# Nanobody edits against an ABM domain-containing protein

The target is an ABM domain-containing protein from unclassified Gemmatimonadota, possibly one domain of a larger chain.

Target sequence: MPKVLTAARVRVAAQNETEYVNTLRELSQFAEARGQRIWLFRNAKDPRLFIEFSESPTEMSHRAQASRLPEEIKLERRLQTIATYAPDAWELWSEVPVATASQA

Starting nanobody: QVQLVESGGGLVQAGGSLRLSCAASGSDFGGGSVGWYRQAPGKQRELVAAIYRFGGIQYADSVKGRFTLSRDNAKNTVYLQMNSLKPEDTAVYYCNVILGDEYWGQGTQVTVSS

The two are predicted to dock like this:
């Protein structure tokens, strides 16, 4: 099954940035236990705009809310309270391999 | 400045169906967490169904298989289809949206008679 990705654009007010990054860091620890990887990048021109990439081995593992701990759900609710996610934040993308195999 | 308008509540006999709607105005909530909570007299407000980060849907065990949560992003609206209703489902149902802040609707009464 192909890996999947969400690429969520997020606007974060300056006063919320430290809490936003810390909350996302905490969520990353839960995500890594499920094989999910998260990256955060700041927009080059607008310092209030970020993009979160989240990658999972399968769509099911990406969406598996029922396996999340109560602490994780509380952190997710907090994250969305202090950051404004774009309307298409949870659109799912499937990996299309582009790397060419090479001989070592 | 963001408002949630709930509709679709009412009185229905056990075994019947209702469809709750929550229309949001003021912002596009496609990126937000959305859901329904309910509160019966003398009880705490409890989760019924919610869409969280990554689009995962969680249902309370008591409603699984009977209730279906959906959203229509073009209409900025969240729906709760309630089938096979039971007297135990009687409560005020509240729409909840989290996107940059937390928003609650005013509540809509659902009453299921035996």

The site includes the target helix running through I73 to T81, the following loop out to W90, and strand residues E52 and S54. Numbering is sequential along each chain, with no antibody scheme. All structures and binding outcomes here are predictions, with no measurements behind them. Each design edits the incumbent, the best nanobody so far.

## G100T

In CDR3, G100 makes backbone-to-backbone hydrogen bonds with target Q80 and A83. Threonine is predicted to weaken binding greatly, and the starting design stays. The variant has no reliable placement; a branched side chain probably cannot fit where the backbones meet.

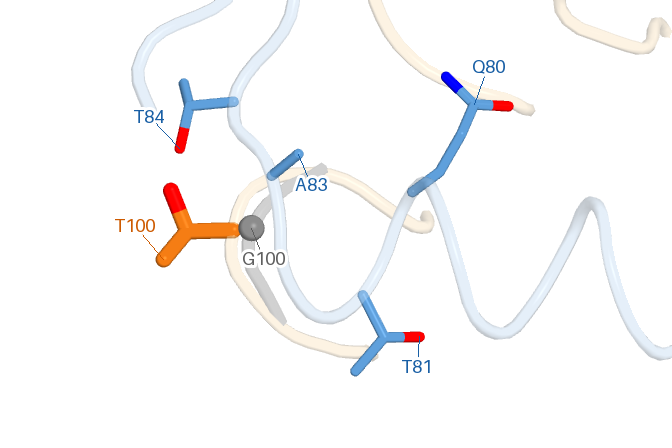
G100T overlaid on the incumbent's pose near target Q80, T81 and A83, with the old side chain gray, the new orange and target residues blue. Throughout, dashed lines are the polar contacts of just the one model drawn; a bond that most other predictions lack is treated as absent in the text.

## F54Y and D101N

F54 in CDR2 rests against target Q36, S54, H62 and W90, while D101 in CDR3 pairs its backbone with target T81. With both edits, predicted affinity is essentially unchanged, and neither is kept. Y54 adds contact with target T6 and a hydrogen bond to target S54, but N101 loses the backbone bond. Gains and losses may cancel.

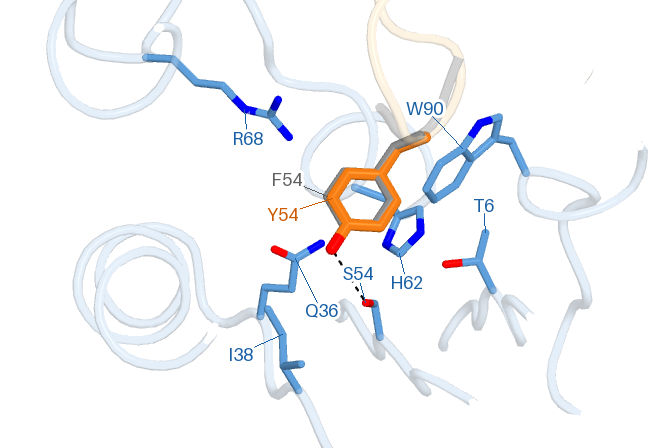
F54Y among target T6, Q36, S54, H62 and W90.

## G32R and I98E

G32 in CDR1 grazes target Q80 and W90, and I98 in CDR3 lies against target R77, Q80 and T81. The pair underperforms badly in silico. No dependable complex emerges. Crowding from arginine or a charge replacing nonpolar packing could be responsible.

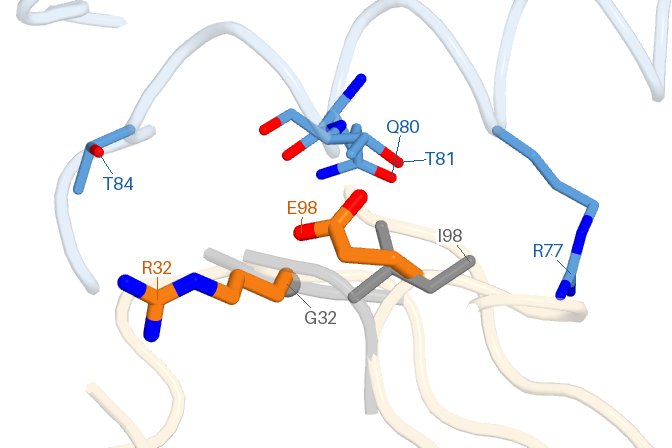
I98E and G32R overlaid on the incumbent's pose near target R77, Q80 and T81.

## I98L

This edit moves a branch within the side chain covering target R77, Q80 and T81. Predicted affinity increases, and I98L enters the incumbent. Leucine keeps R77 and Q80 but leaves T81. Binder S33 trades its hydrogen bond to target Q80 for packing, binder R53 gains a backbone hydrogen bond to Q80, and binder Q58 reaches target I73. The benefit may come from this wider resettling.

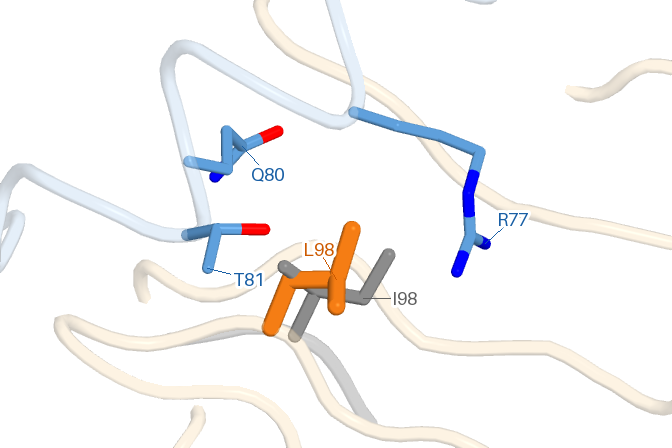
I98L beside target R77, Q80 and T81.

## G56D

G56 in CDR2 only brushes target R63 and Q65. Aspartate leaves predicted affinity about level and is not kept. It packs against both and forms a salt bridge with target R68. Losses elsewhere may offset this: binder Q58 leaves target I73, and binder N96 loses its hydrogen bond to target R77.

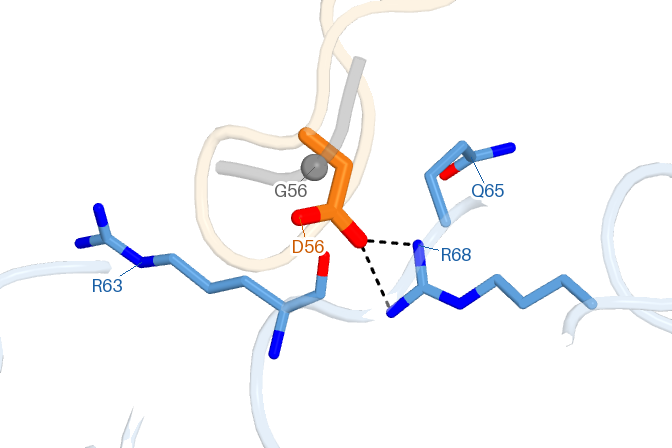
G56D with target R63, Q65 and R68.

## G32W and L98Q

Binder G32 lightly touches target Q80, while L98 covers target R77 and Q80. This design is a far poorer predicted binder and cannot be placed with confidence. It again combines bulk at 32 with polarity at 98, so their effects cannot be separated.

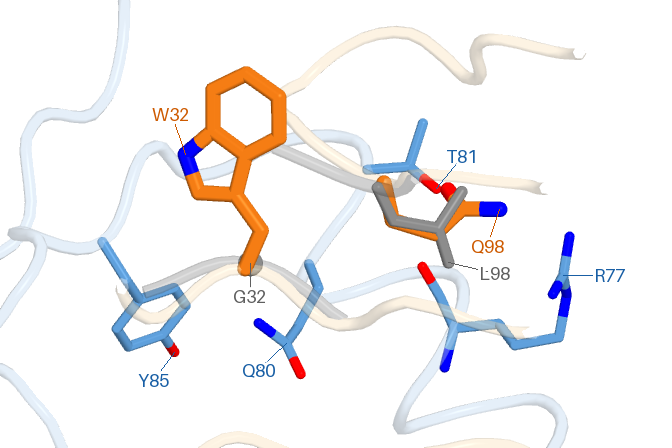
L98Q and G32W overlaid on the incumbent's pose near target R77, Q80 and Y85.

## G55A

G55 in CDR2 has marginal contact with target R63 and W90. Alanine performs about the same in silico, and glycine stays. The methyl group seems too small to add useful packing. Binder R53 loses a salt bridge to target E76 and binder L99 leaves target Y85, without evident cost.

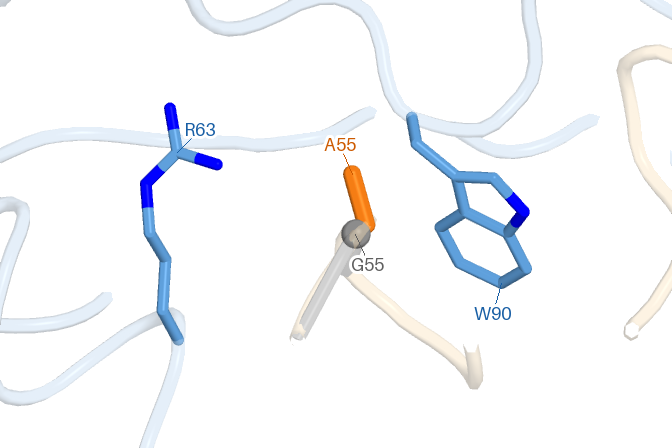
G55A near target R63 and W90.

## G30I and F54E

G30 in CDR1 skims target P87 and W90, and binder F54 nestles among target T6, Q36, S54, H62 and W90. Predicted affinity decreases sharply. No trustworthy arrangement results. Putting a carboxylate into the ring's pocket is a plausible cause, though G30I may contribute.

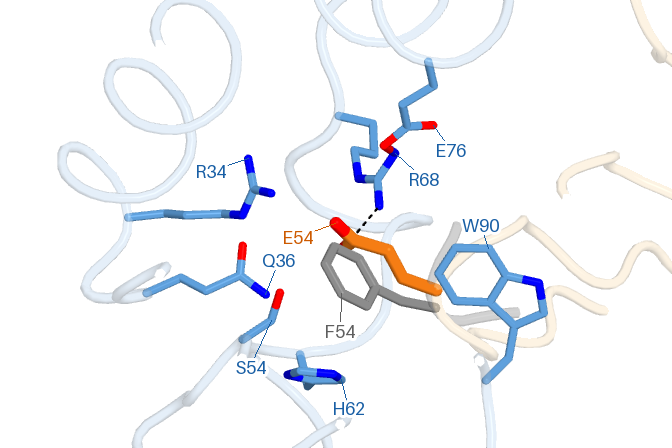
F54E with target Q36, S54, H62 and W90.

## D28H and I57L

D28 in CDR1 leans on target P87, and I57 in CDR2 scarcely reaches target Q65. Together the edits are predicted to weaken binding. H28 still meets P87 and L57 has no consistent partner, so the contacts do not explain the decline.

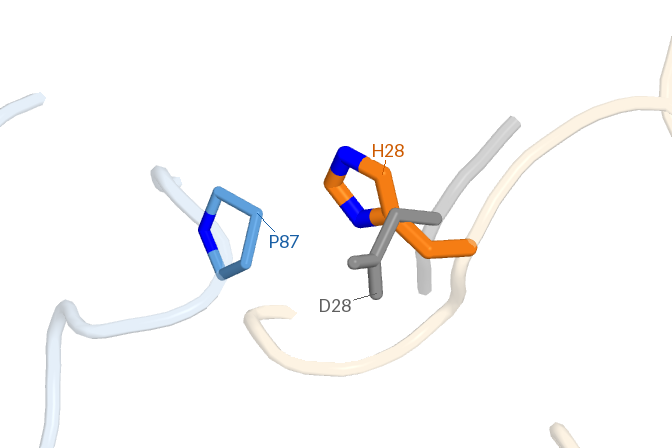
D28H beside target P87.

## G56W

Tryptophan replaces the CDR2 glycine that brushes target R63 and Q65. The design outperforms the incumbent in silico, and G56W is carried forward with I98L. The indole lies against target R68 and I73. Its broad face probably covers surface that glycine leaves open, without the losses elsewhere seen with aspartate.

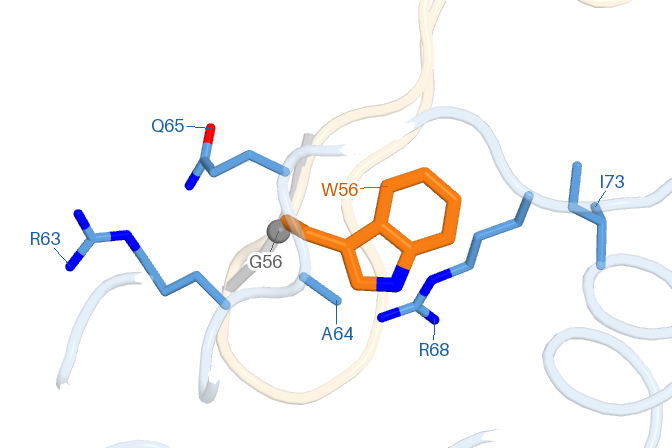
G56W among target R63, Q65, R68 and I73.

## G30K

Binder G30 sits just within reach of target P87 and W90. Lysine makes no appreciable difference to predicted affinity and is dropped. It packs against P87, but neighbouring binder G31 loses its backbone hydrogen bond to target Q80, perhaps an even trade.

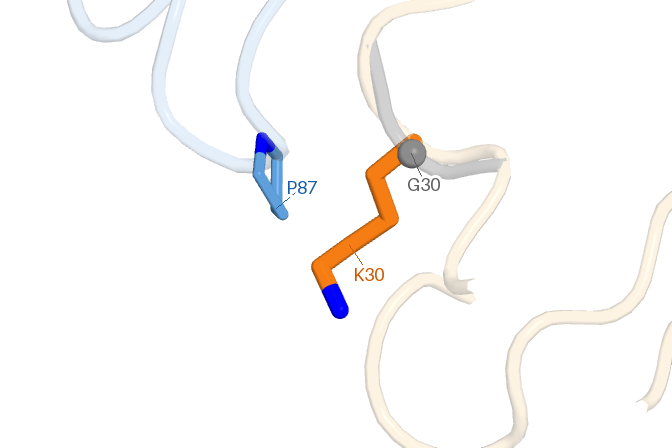
G30K beside target P87.

## R53I

R53 in CDR2 forms salt bridges with target E52 and E76 and lies along target L79, Q80, Y85 and W90. Predicted affinity is far lower with isoleucine. The variant has no reliable pose, probably because a short nonpolar side chain cannot pair with either glutamate.

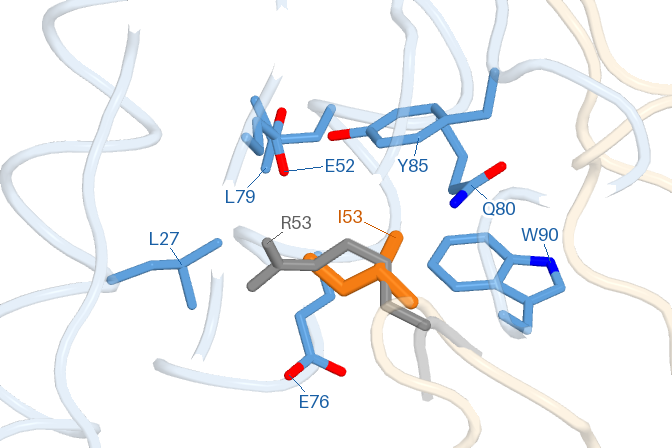
R53I with target E52, E76, L79, Y85 and W90.

## Y52F and G55M

In the incumbent's CDR2, Y52 rests on target R77 and G55 has no stable contact. The pair is predicted to strengthen binding, and both edits join the incumbent. F52 meets target I73, E76 and R77, while M55 reaches target W90. Binder Y37, W56 and Q58 also gain packing, on target R77, E76 and S67 respectively. Broader nonpolar contact is a likely reason, but neither edit can be credited alone.

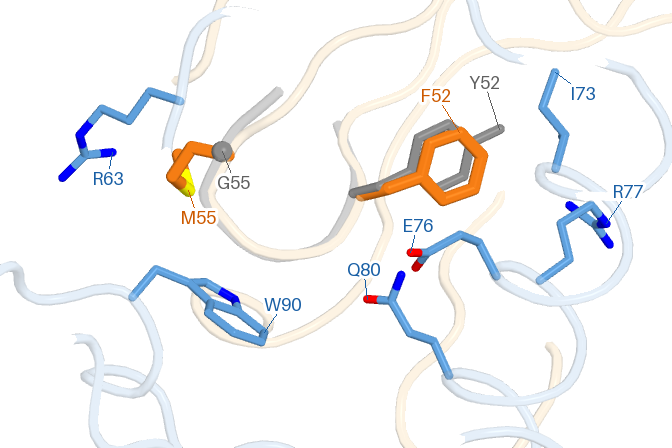
Y52F and G55M with target I73, E76, R77 and W90.

## R53T

A small polar residue replaces the binder arginine that bridges target E52 and E76. Predicted affinity decreases steeply. Threonine hydrogen-bonds to E76 and touches target Q80 and Y85, but both salt bridges disappear and CDR1 contacts rearrange. A neutral hydrogen bond seems an inadequate substitute for arginine's charge and reach.

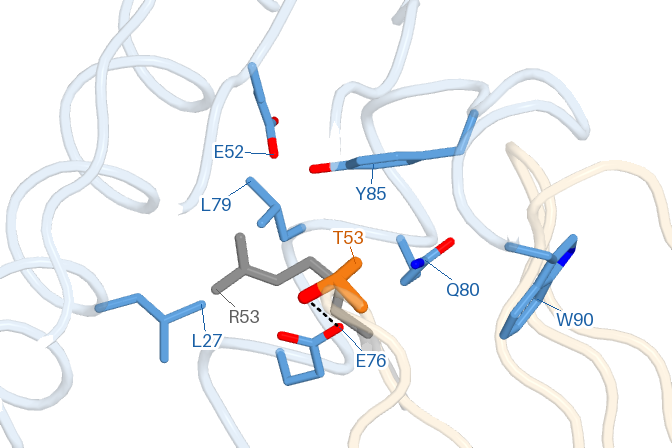
R53T with target E52, E76, Q80 and Y85.

## R53G and D101S

Binder R53 pairs with target E52 and E76, and binder D101 bonds to the backbone of target T81. This combination greatly underperforms the incumbent in silico. S101 keeps the backbone bond, whereas G53 only grazes target Q80 and W90, and binder S33, F52 and F54 lose some packing. The other edits at 53 suggest that losing arginine is the main cause, although D101S is not tested alone.

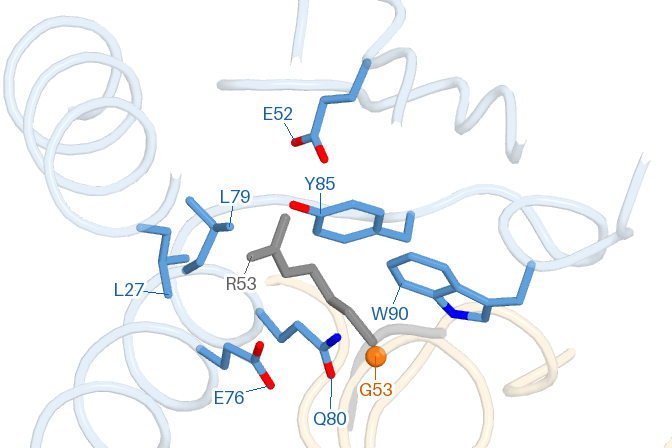
R53G with target E52, E76, Q80 and W90.

## S33G and L98F

S33 in CDR1 contacts target Q80, and L98 in CDR3 sits on target R77 and Q80. The result is a much poorer predicted binder. Yet G33 makes a backbone hydrogen bond to Q80, and F98 adds target T81. Binder G31 gains backbone bonds to target Y85 and A86 as binder D28 leaves target P87. CDR1 may be displaced, but the contacts do not readily explain so large a drop.

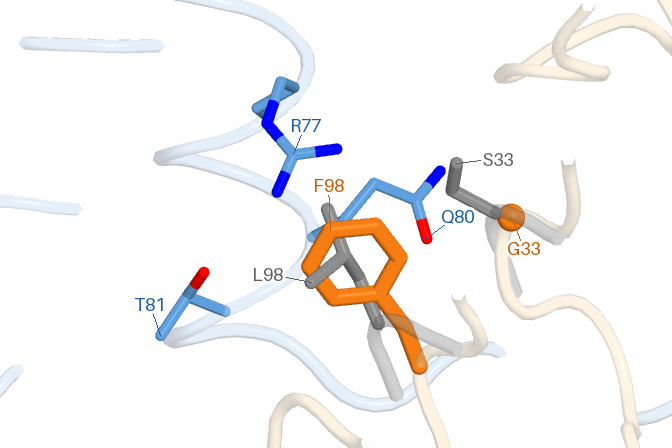
L98F and S33G beside target R77, Q80 and T81.

## G31F

G31 in CDR1 hydrogen-bonds through its backbone to target W90. With phenylalanine, predicted affinity is lower. The bond persists and the ring meets target P87 and W90, but binder D28 loses P87. The ring may displace its neighbour, or the loop may need glycine's flexibility.

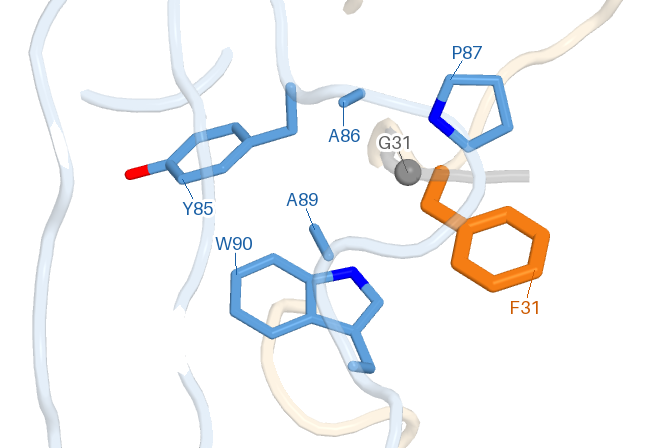
G31F near target Y85, P87 and W90.

## D101R

This edit reverses the charge of the CDR3 residue whose backbone pairs with target T81. Predicted affinity holds roughly steady, and aspartate is retained. Arginine makes the same bond, suggesting that the side chain matters little here.

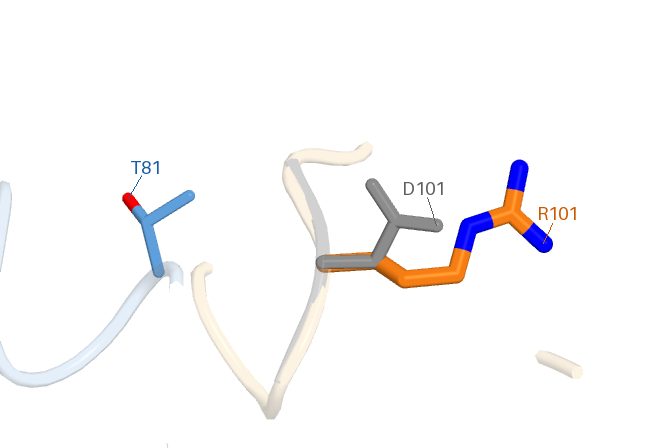
D101R beside target T81.

## F54Y

Binder F54, now against target S54, H62 and W90, gains a hydroxyl with no accompanying edit. The design is a comparable predicted binder, so the incumbent stands. Tyrosine adds contact with target Q36 and a hydrogen bond to target S54, which may only repay the cost of taking the hydroxyl out of water.

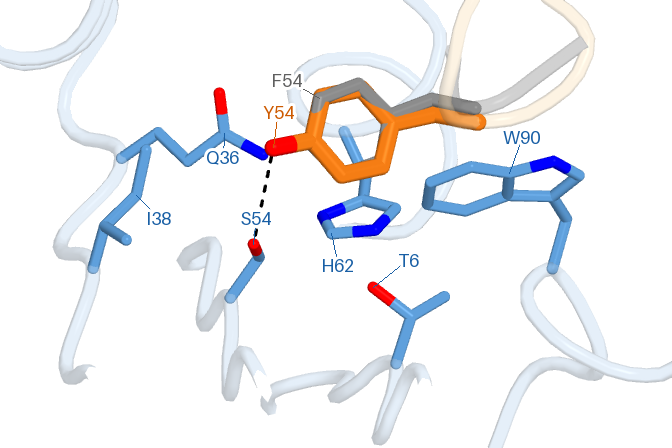
F54Y among target Q36, S54, H62 and W90.

## I98L, G56W, Y52F and G55M together

The best design overall carries these four edits. Its predicted affinity is far higher than the starting nanobody's, and its interface is modelled with confidence.

Final nanobody: QVQLVESGGGLVQAGGSLRLSCAASGSDFGGGSVGWYRQAPGKQRELVAAIFRFMWIQYADSVKGRFTLSRDNAKNTVYLQMNSLKPEDTAVYYCNVLLGDEYWGQGTQVTVSS

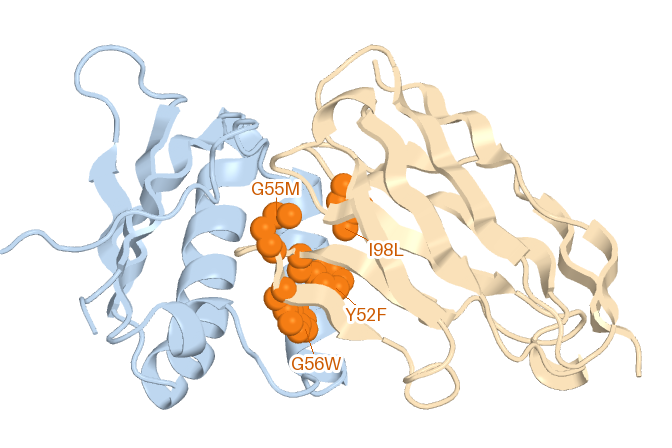
The whole final complex, with the target pale blue, the binder pale orange and side chains that differ from the start as orange spheres.

## What the target wants from a binder

The predictions favor arginine at binder position 53, reaching target E52 and E76; every design that replaces it fares far worse. Around it they favor large hydrophobic side chains in CDR2: phenylalanine or tyrosine at 54 against target H62 and W90, tryptophan at 56 against target R68, and the F52 and M55 pair.

In CDR3, they favor leucine over isoleucine at 98, on target R77 and Q80, and glycine at 100, where the backbones meet. Position 101 tolerates even a charge reversal. Binder Y37, N96 and E102 make polar contacts with target R77, though no edit tests them.

The predictions argue against threonine at 100 and phenylalanine at 31. Bulk at 32, glutamate at 54, and polar or aromatic residues at 98 are also suspect, but appear only in paired edits. An extra hydrogen bond or salt bridge, as with Y54 or D56, is not enough by itself to raise predicted affinity.